Fitting a nanobody to ferredoxin

The binder covers a patch of ferredoxin made up of a loop, the helix that follows it, and parts of a nearby strand and a second helix. It is a 125-residue nanobody, whose starting design has no reliable predicted placement on the target. All structures and binding effects here are computed, and experiments would be needed to confirm them.

Target sequence: MGKYKLEHDRPNCIGCGACAAVCPEFWEMVEDGKSDIKGAPTRSDHWQEAEFDEKDFEGNKEAADACPVNVIHITNKETGEKVI

Starting nanobody: QVQLQESGGGLVQAGGSLRLSCAASGRTSSILAMGWFRQAPGKEREFVAAIIWFAGVTKYVDSVKGRFTISRDNSKNTVYLEMNSLKPEDTAVYYCGAIVDYRYRITREEAYDYWGQGTQVTVSS

Co-folded model of the target and the binder:
């Protein structure tokens, strides 16, 4: 079970590609021009959700920081802290 | 299907400046990002800087932050590396690379699908 929750407000993604460029282990660009969290289920509100451990924090934080429309969010599941 | 040509290298004294250019031709619409790497004699090719084409987001190796600036000119399909406050340890062959598919992190040379021939930068003390 991952320490961090990774969320993607996909409806508001503009397809810039920055997340996939800096963190291709978790992020890929798909045919509709937006990005996906690899292998993540899509929620009923069309957001995507996944979990990751500390070893992947730097990469996913970098992806979230690079997003020009700030649609990538990270929560520390142990503390409840909304990292971004 | 993408050709890259570097220019602007040369000999410069420590503390000096150079501006490298990398012109892309061919199927340039497929380019997602471009970057600069460098290779000193006997060393592996190392990441210097990259720019993500549509977002304009830049990434730098720590040793060049504040000294080097990567930029682009979309109308000319060209990226630039403005190098200031040059040090002897910056001496290397500088290579331009282009990414057409995000499979590896942009700081890894494996991420780049096309490469230029390289341009020599020599910084004398």
């Amino acid at each position: 079970m991952g320490k961090y929750k990774l969320e993607h407000d996909r409806p508001n993604c503009i397809g810039c590609g920055a997340c996939a460029a800096v963190c291709p282990e978790f992020w890929e660009m798909v045919e509709d021009g937006k990005s996906d969290i690899k292998g993540a289920p899509t929620r009923s509100d069309h957001w995507q959700e996944a979990e990751f451990d500390e070893k992947d924090f730097e990469g996913n934080k970098e992806a979230a920081d690079a997003c020009p429309v700030n649609v990538i969010h990270i929560t520390n599941k142990e503390t409840g802290e909304k990292v971004i | 299907q993408v050709q890259l040509q570097e220019s602007g290298g040369g000999l410069v004294q420590a503390g000096g400046s150079l501006r490298l250019s990398c012109a892309a031709s061919g199927r340039t619409s497929s380019i997602l990002a471009m970057g600069w790497f460098r290779q000193a004699p006997g060393k592996e090719r190392e990441f210097v800087a990259a720019i993500i084409w549509f977002a304009g987001v830049t990434k730098y190796v720590d040793s060049v932050k504040g000294r080097f600036t990567i930029s682009r000119d979309n109308s000319k399909n060209t990226v630039y590396l403005e190098m200031n406050s040059l040090k002897p340890e910056d001496t290397a062959v500088y290579y331009c690379g282009a990414i057409v598919d995000y499979r590896y992190r942009i700081t890894r040379e494996e991420a780049y699908d096309y490469w230029g021939q390289g341009t020599q930068v020599t910084v004398s003390s």

Numbering runs sequentially along each chain rather than following an antibody scheme. Substitutions are always in the binder, and each trial is compared with the current lead, the best design so far.

1. Is it correct that R105E, in CDR3, improves predicted binding over the starting design? No, it underperforms. The substitution turns a positive charge negative, but neither version docks reliably, so contacts cannot explain the loss.

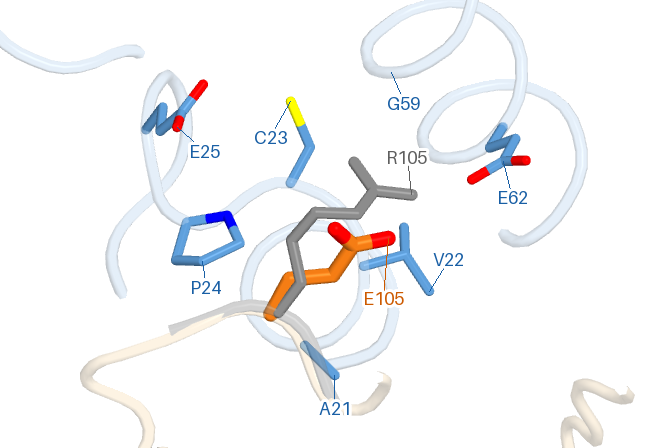
R105E near target Val22 and Glu62, with the old side chain gray, the new one orange and target residues blue. In every panel, a dashed line is a polar contact in that particular model; the description keeps to bonds found in a majority of the models.

2. What do Y102F and R105P together do to predicted affinity? They lower it. CDR3 gives up a hydroxyl and a charge, and proline restricts its backbone. The placement is still uncertain, and neither substitution can be singled out.

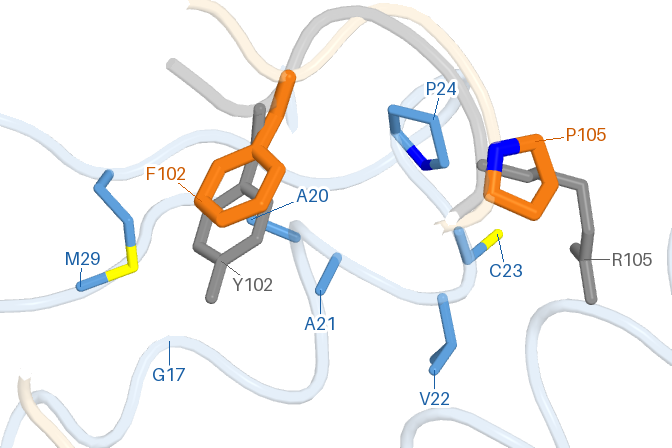
Y102F and R105P near target Ala21, Val22 and Met29.

3. True or false: I52L with A55F, both in CDR2, would outperform the current lead? True, in the prediction, and a credible pose emerges. Binder Leu52 rests on target Gly17, Ala18 and Ala21, while Phe55 covers the loop residues Ile14, Gly15 and Cys16. Glycine and alanine leave room for nonpolar side chains to approach closely, which may suit both newcomers. The pair is carried forward.

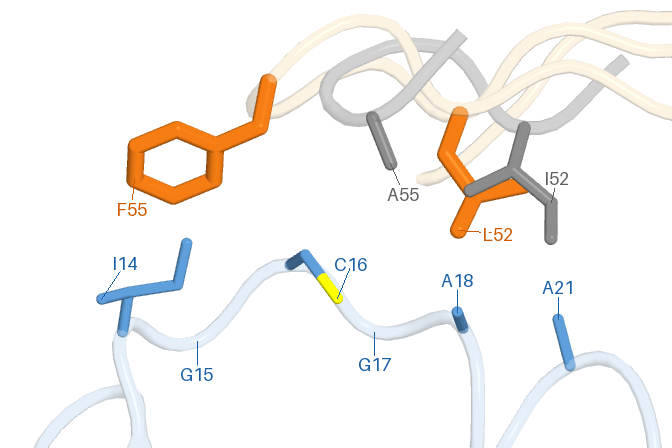
I52L and A55F beside the target stretch from Ile14 to Ala21.

4. Does R103E, in CDR3, affect binding? It seems to: predicted binding weakens greatly. Binder Arg103 only grazes target Pro24, yet with glutamate the pose becomes unreliable. That contact explains little, though the acidic target may repel an added negative charge.

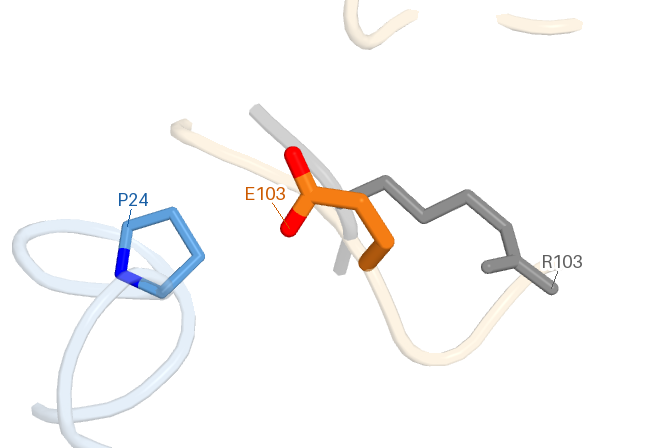
R103E near target Pro24, with the variant overlaid on the earlier design's pose.

5. Verdict on Y104I, in CDR3? Beneficial in the model, so it is kept. Tyrosine and the smaller isoleucine both just brush target Ala21 and Pro24, leaving the gain unexplained by contacts.

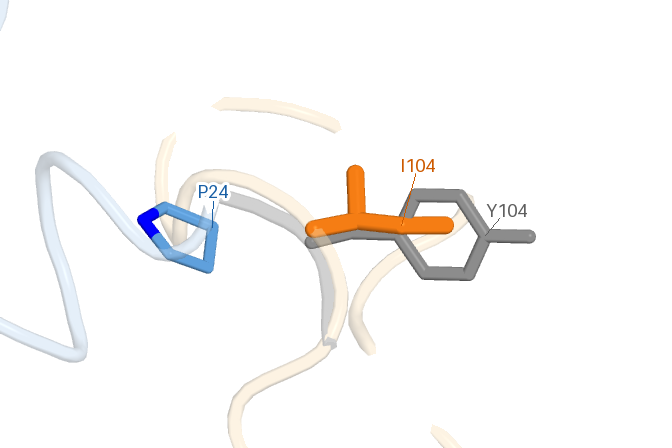
Y104I near target Pro24.

6. Is it correct that I106L outperforms the current lead? No, its predicted binding is far weaker. Binder Ile106, in CDR3, lies against target Ala21, and their backbones share a hydrogen bond. Leucine merely moves a branch in the side chain, yet no dependable pose remains, suggesting that this spot is sensitive to shape.

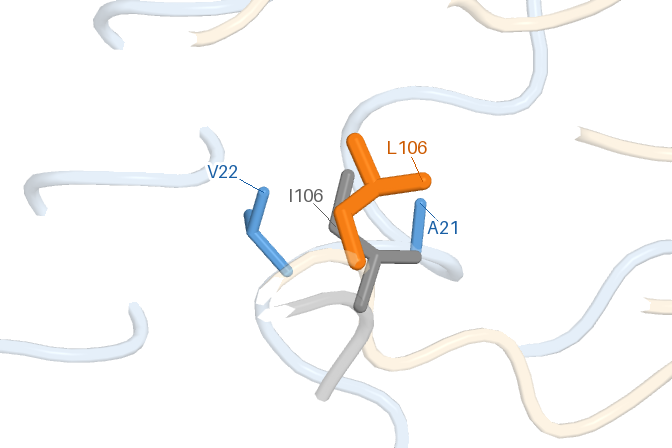
I106L near target Ala21 and Val22, with the variant overlaid on the earlier design's pose.

7. What does Y102I do to predicted affinity? It lowers it sharply. Binder Tyr102 spans target Gly17, Ala20, Ala21 and the strand residue Met29. With isoleucine the placement becomes uncertain, perhaps because a short, branched side chain cannot cover what the flat ring does.

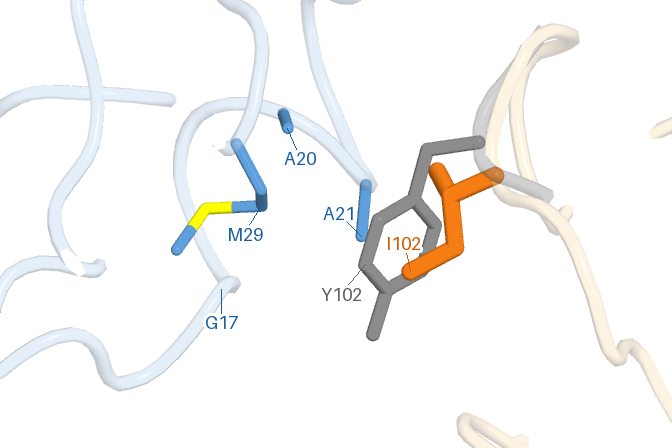
Y102I by target Gly17, Ala20, Ala21 and Met29.

8. True or false: L52F would outperform the current lead? False, it is predicted to fall far behind. Binder Leu52 fits against target Gly17, Ala18 and Ala21 at the start of the helix, whereas the phenylalanine variant has no trustworthy pose. A rigid ring may be too bulky here.

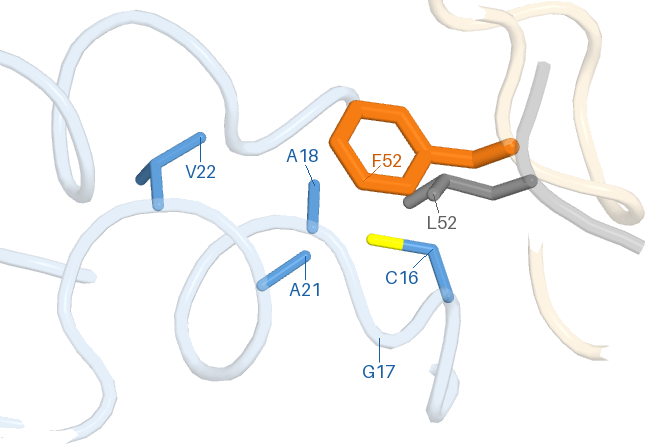
L52F by target Gly17, Ala18 and Ala21.

9. Do Y102F and R103K together affect binding? They seem to: predicted binding weakens. Binder Phe102 keeps target Gly17, Ala20 and Ala21 but loses Met29, while Lys103 skims Pro24 as arginine does. Binder Val57 also leaves target Cys16. Tyrosine's hydroxyl may supply useful reach, but the two substitutions cannot be separated.

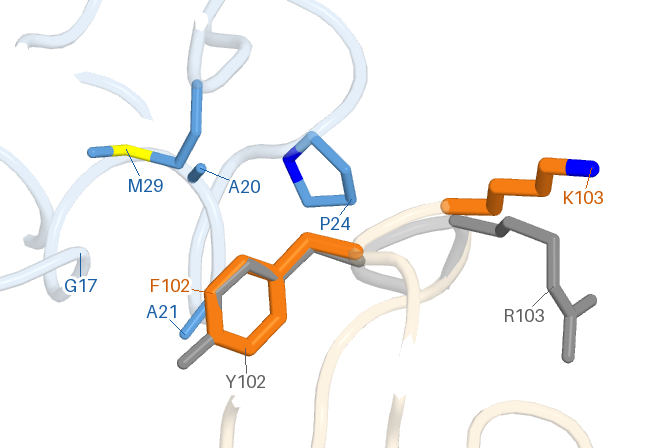
Y102F and R103K with target Ala20, Ala21, Pro24 and Met29.

10. Verdict on R105I? Strongly detrimental in the model. Binder Arg105 lies against target Val22, hydrogen-bonds to its backbone and forms a salt bridge with Glu62. Isoleucine keeps only the nonpolar contact. The polar interactions therefore seem important, which also fits the earlier setbacks with glutamate and proline.

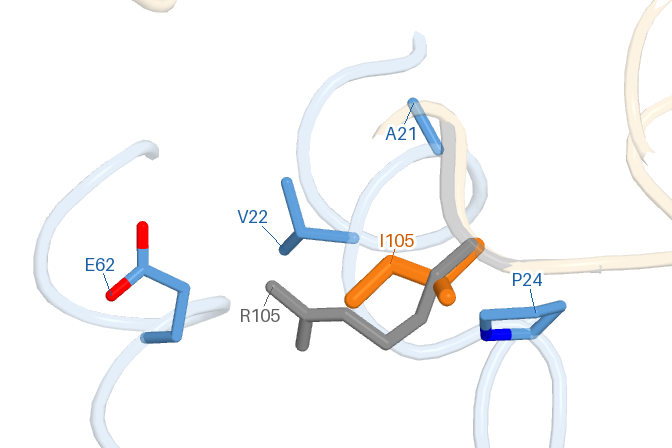
R105I near target Val22 and Glu62.

11. Is it correct that F55G outperforms the current lead? No, it is predicted to underperform. Binder Phe55 covers target Ile14, Gly15 and Cys16, while glycine scarcely reaches Cys16. Binder Val57 gains a contact with target Ala18, apparently too little to replace the ring.

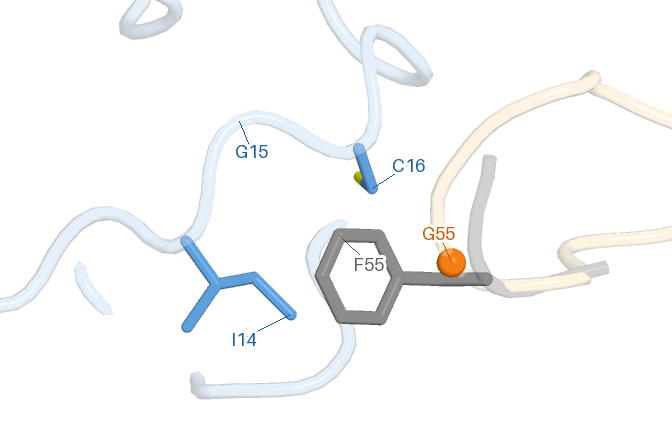
F55G at target Ile14, Gly15 and Cys16.

12. What does Y102L do to predicted affinity? It lowers it steeply. Tyrosine's contacts with target Gly17, Ala20, Ala21 and Met29 give way to an uncertain pose, as with isoleucine. Nonpolar character alone seems insufficient at this position.

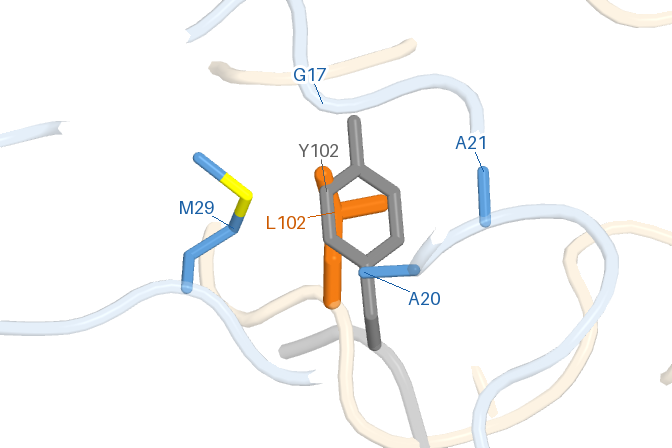
Y102L by target Gly17, Ala20, Ala21 and Met29.

13. True or false: K59F, in CDR2, would outperform the current lead? True, by prediction, and it is carried forward. Binder Lys59 forms a salt bridge with target Glu62; phenylalanine instead settles on the helical residues Ala18, Val22 and Ala66. Binder Leu52 loses target Ala21. Covering this nonpolar patch plausibly outweighs the ion pair, especially as binder Arg105 also offers Glu62 a partner.

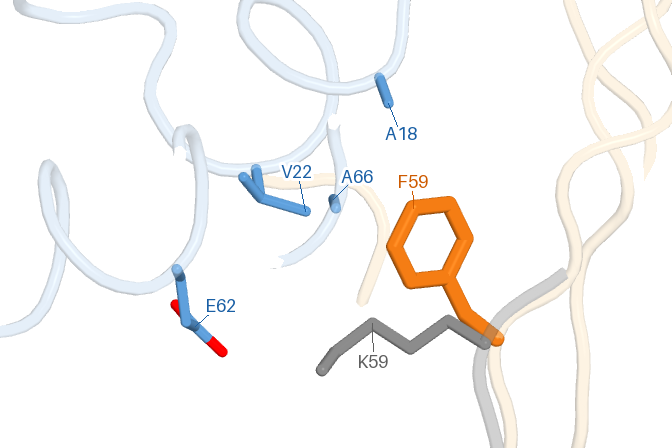
K59F among target Ala18, Val22, Glu62 and Ala66.

14. Do F55Y and I106Y together affect binding? They seem to: predicted binding improves, and both are kept. Binder Tyr55 retains the loop contacts and adds a hydrogen bond to the backbone of target Ile14. Binder Tyr106 preserves the backbone bond and contact with target Ala21 and extends to Val22, although Phe59 lets go of Ala18. Either tyrosine, or both, could account for the gain.

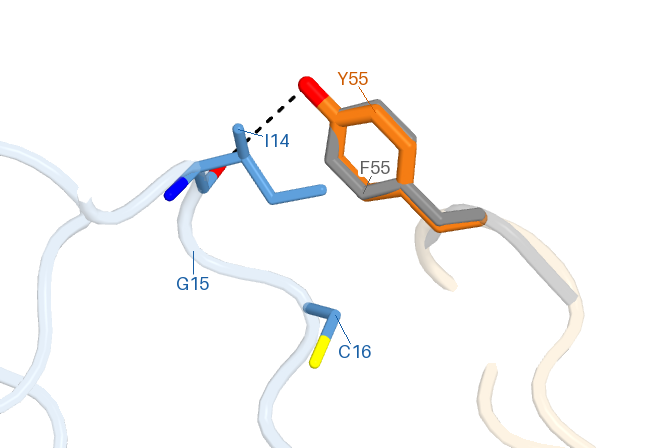
F55Y at target Ile14, Gly15 and Cys16.

15. Verdict on Y55F? Strongly detrimental in the model. The ring still covers target Ile14, Gly15 and Cys16, but the hydrogen bond to Ile14 disappears. Since only the hydroxyl is removed, that bond appears valuable.

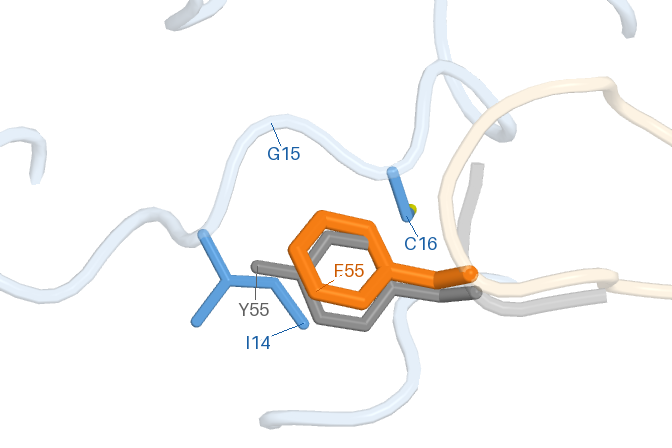
Y55F beside target Ile14, Gly15 and Cys16.

16. Is it correct that Y55F with I99V outperforms the current lead? No, predicted binding is about on par, and the lead stays. Phe55 again covers the loop without the Ile14 bond. Binder position 99, in CDR3, makes no lasting target contact as either residue, but Tyr106 gains a hydrogen bond to target Glu62. Comparison with Y55F alone suggests that I99V compensates indirectly, perhaps by shifting CDR3.

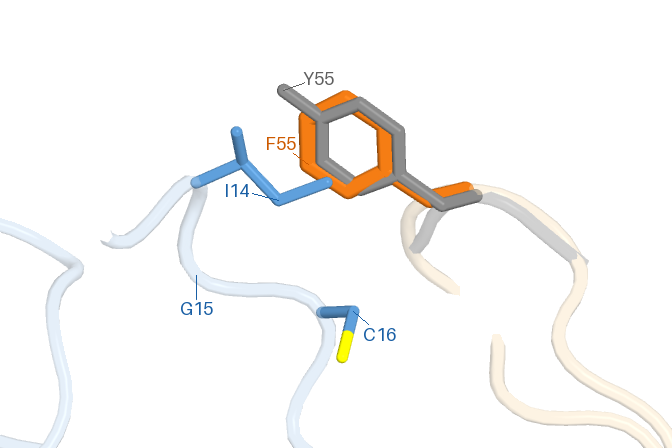
Y55F, from the variant that includes I99V, beside target Ile14, Gly15 and Cys16.

17. What does Y55L do to predicted affinity? It lowers it greatly. Leucine touches target Ile14 and Cys16 but loses Gly15 and the hydrogen bond. Binder Leu52 also loses target Gly17, and Val57 loses Cys16, suggesting that the ring helps seat its CDR2 neighbours.

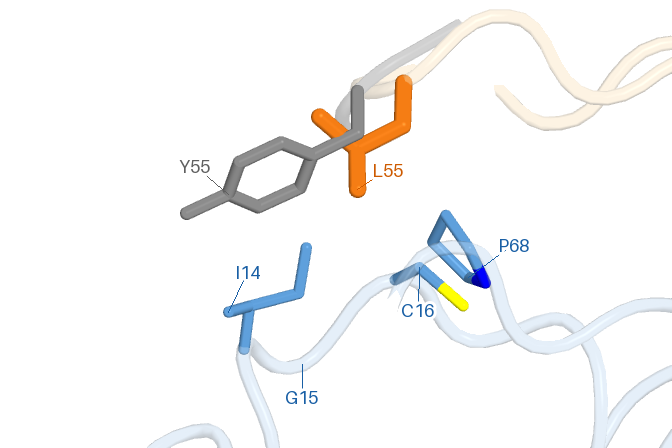
Y55L near target Ile14, Gly15, Cys16 and Pro68.

The best design overall comes from trial 14 and carries I52L, A55Y, K59F, Y104I and I106Y. It is predicted to bind far better than the start, with moderate confidence in its modelled interface.

Final nanobody: QVQLQESGGGLVQAGGSLRLSCAASGRTSSILAMGWFRQAPGKEREFVAAILWFYGVTFYVDSVKGRFTISRDNSKNTVYLEMNSLKPEDTAVYYCGAIVDYRIRYTREEAYDYWGQGTQVTVSS

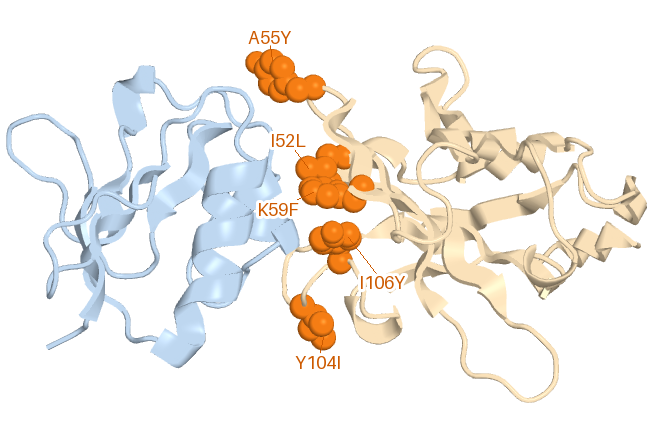
The final complex, with the target pale blue, the binder pale orange and side chains that differ from the start as orange spheres.

For this target, the predictions favor close nonpolar coverage secured by a few polar bonds. In CDR2, they favor a ring at 55 over the target's Ile14 to Cys16 loop, preferably tyrosine bonded to the backbone. Binder Leu52 fits target Gly17 and Ala18, Val57 meets Cys16, and Phe59 covers Val22 and Ala66.

In CDR3, they favor tyrosine at 102, reaching from the target's helix to Met29, and arginine at 105, paired with target Glu62. Binder Tyr106 covers target Ala21 and Val22 while keeping the backbone bond to Ala21. Isoleucine is preferred over tyrosine at 104, for reasons that remain unclear.

The predictions argue against glutamate at binder positions 103 and 105, losing the arginine at 105, phenylalanine at 52, glycine or leucine at 55, leucine or isoleucine at 102, and leucine at 106.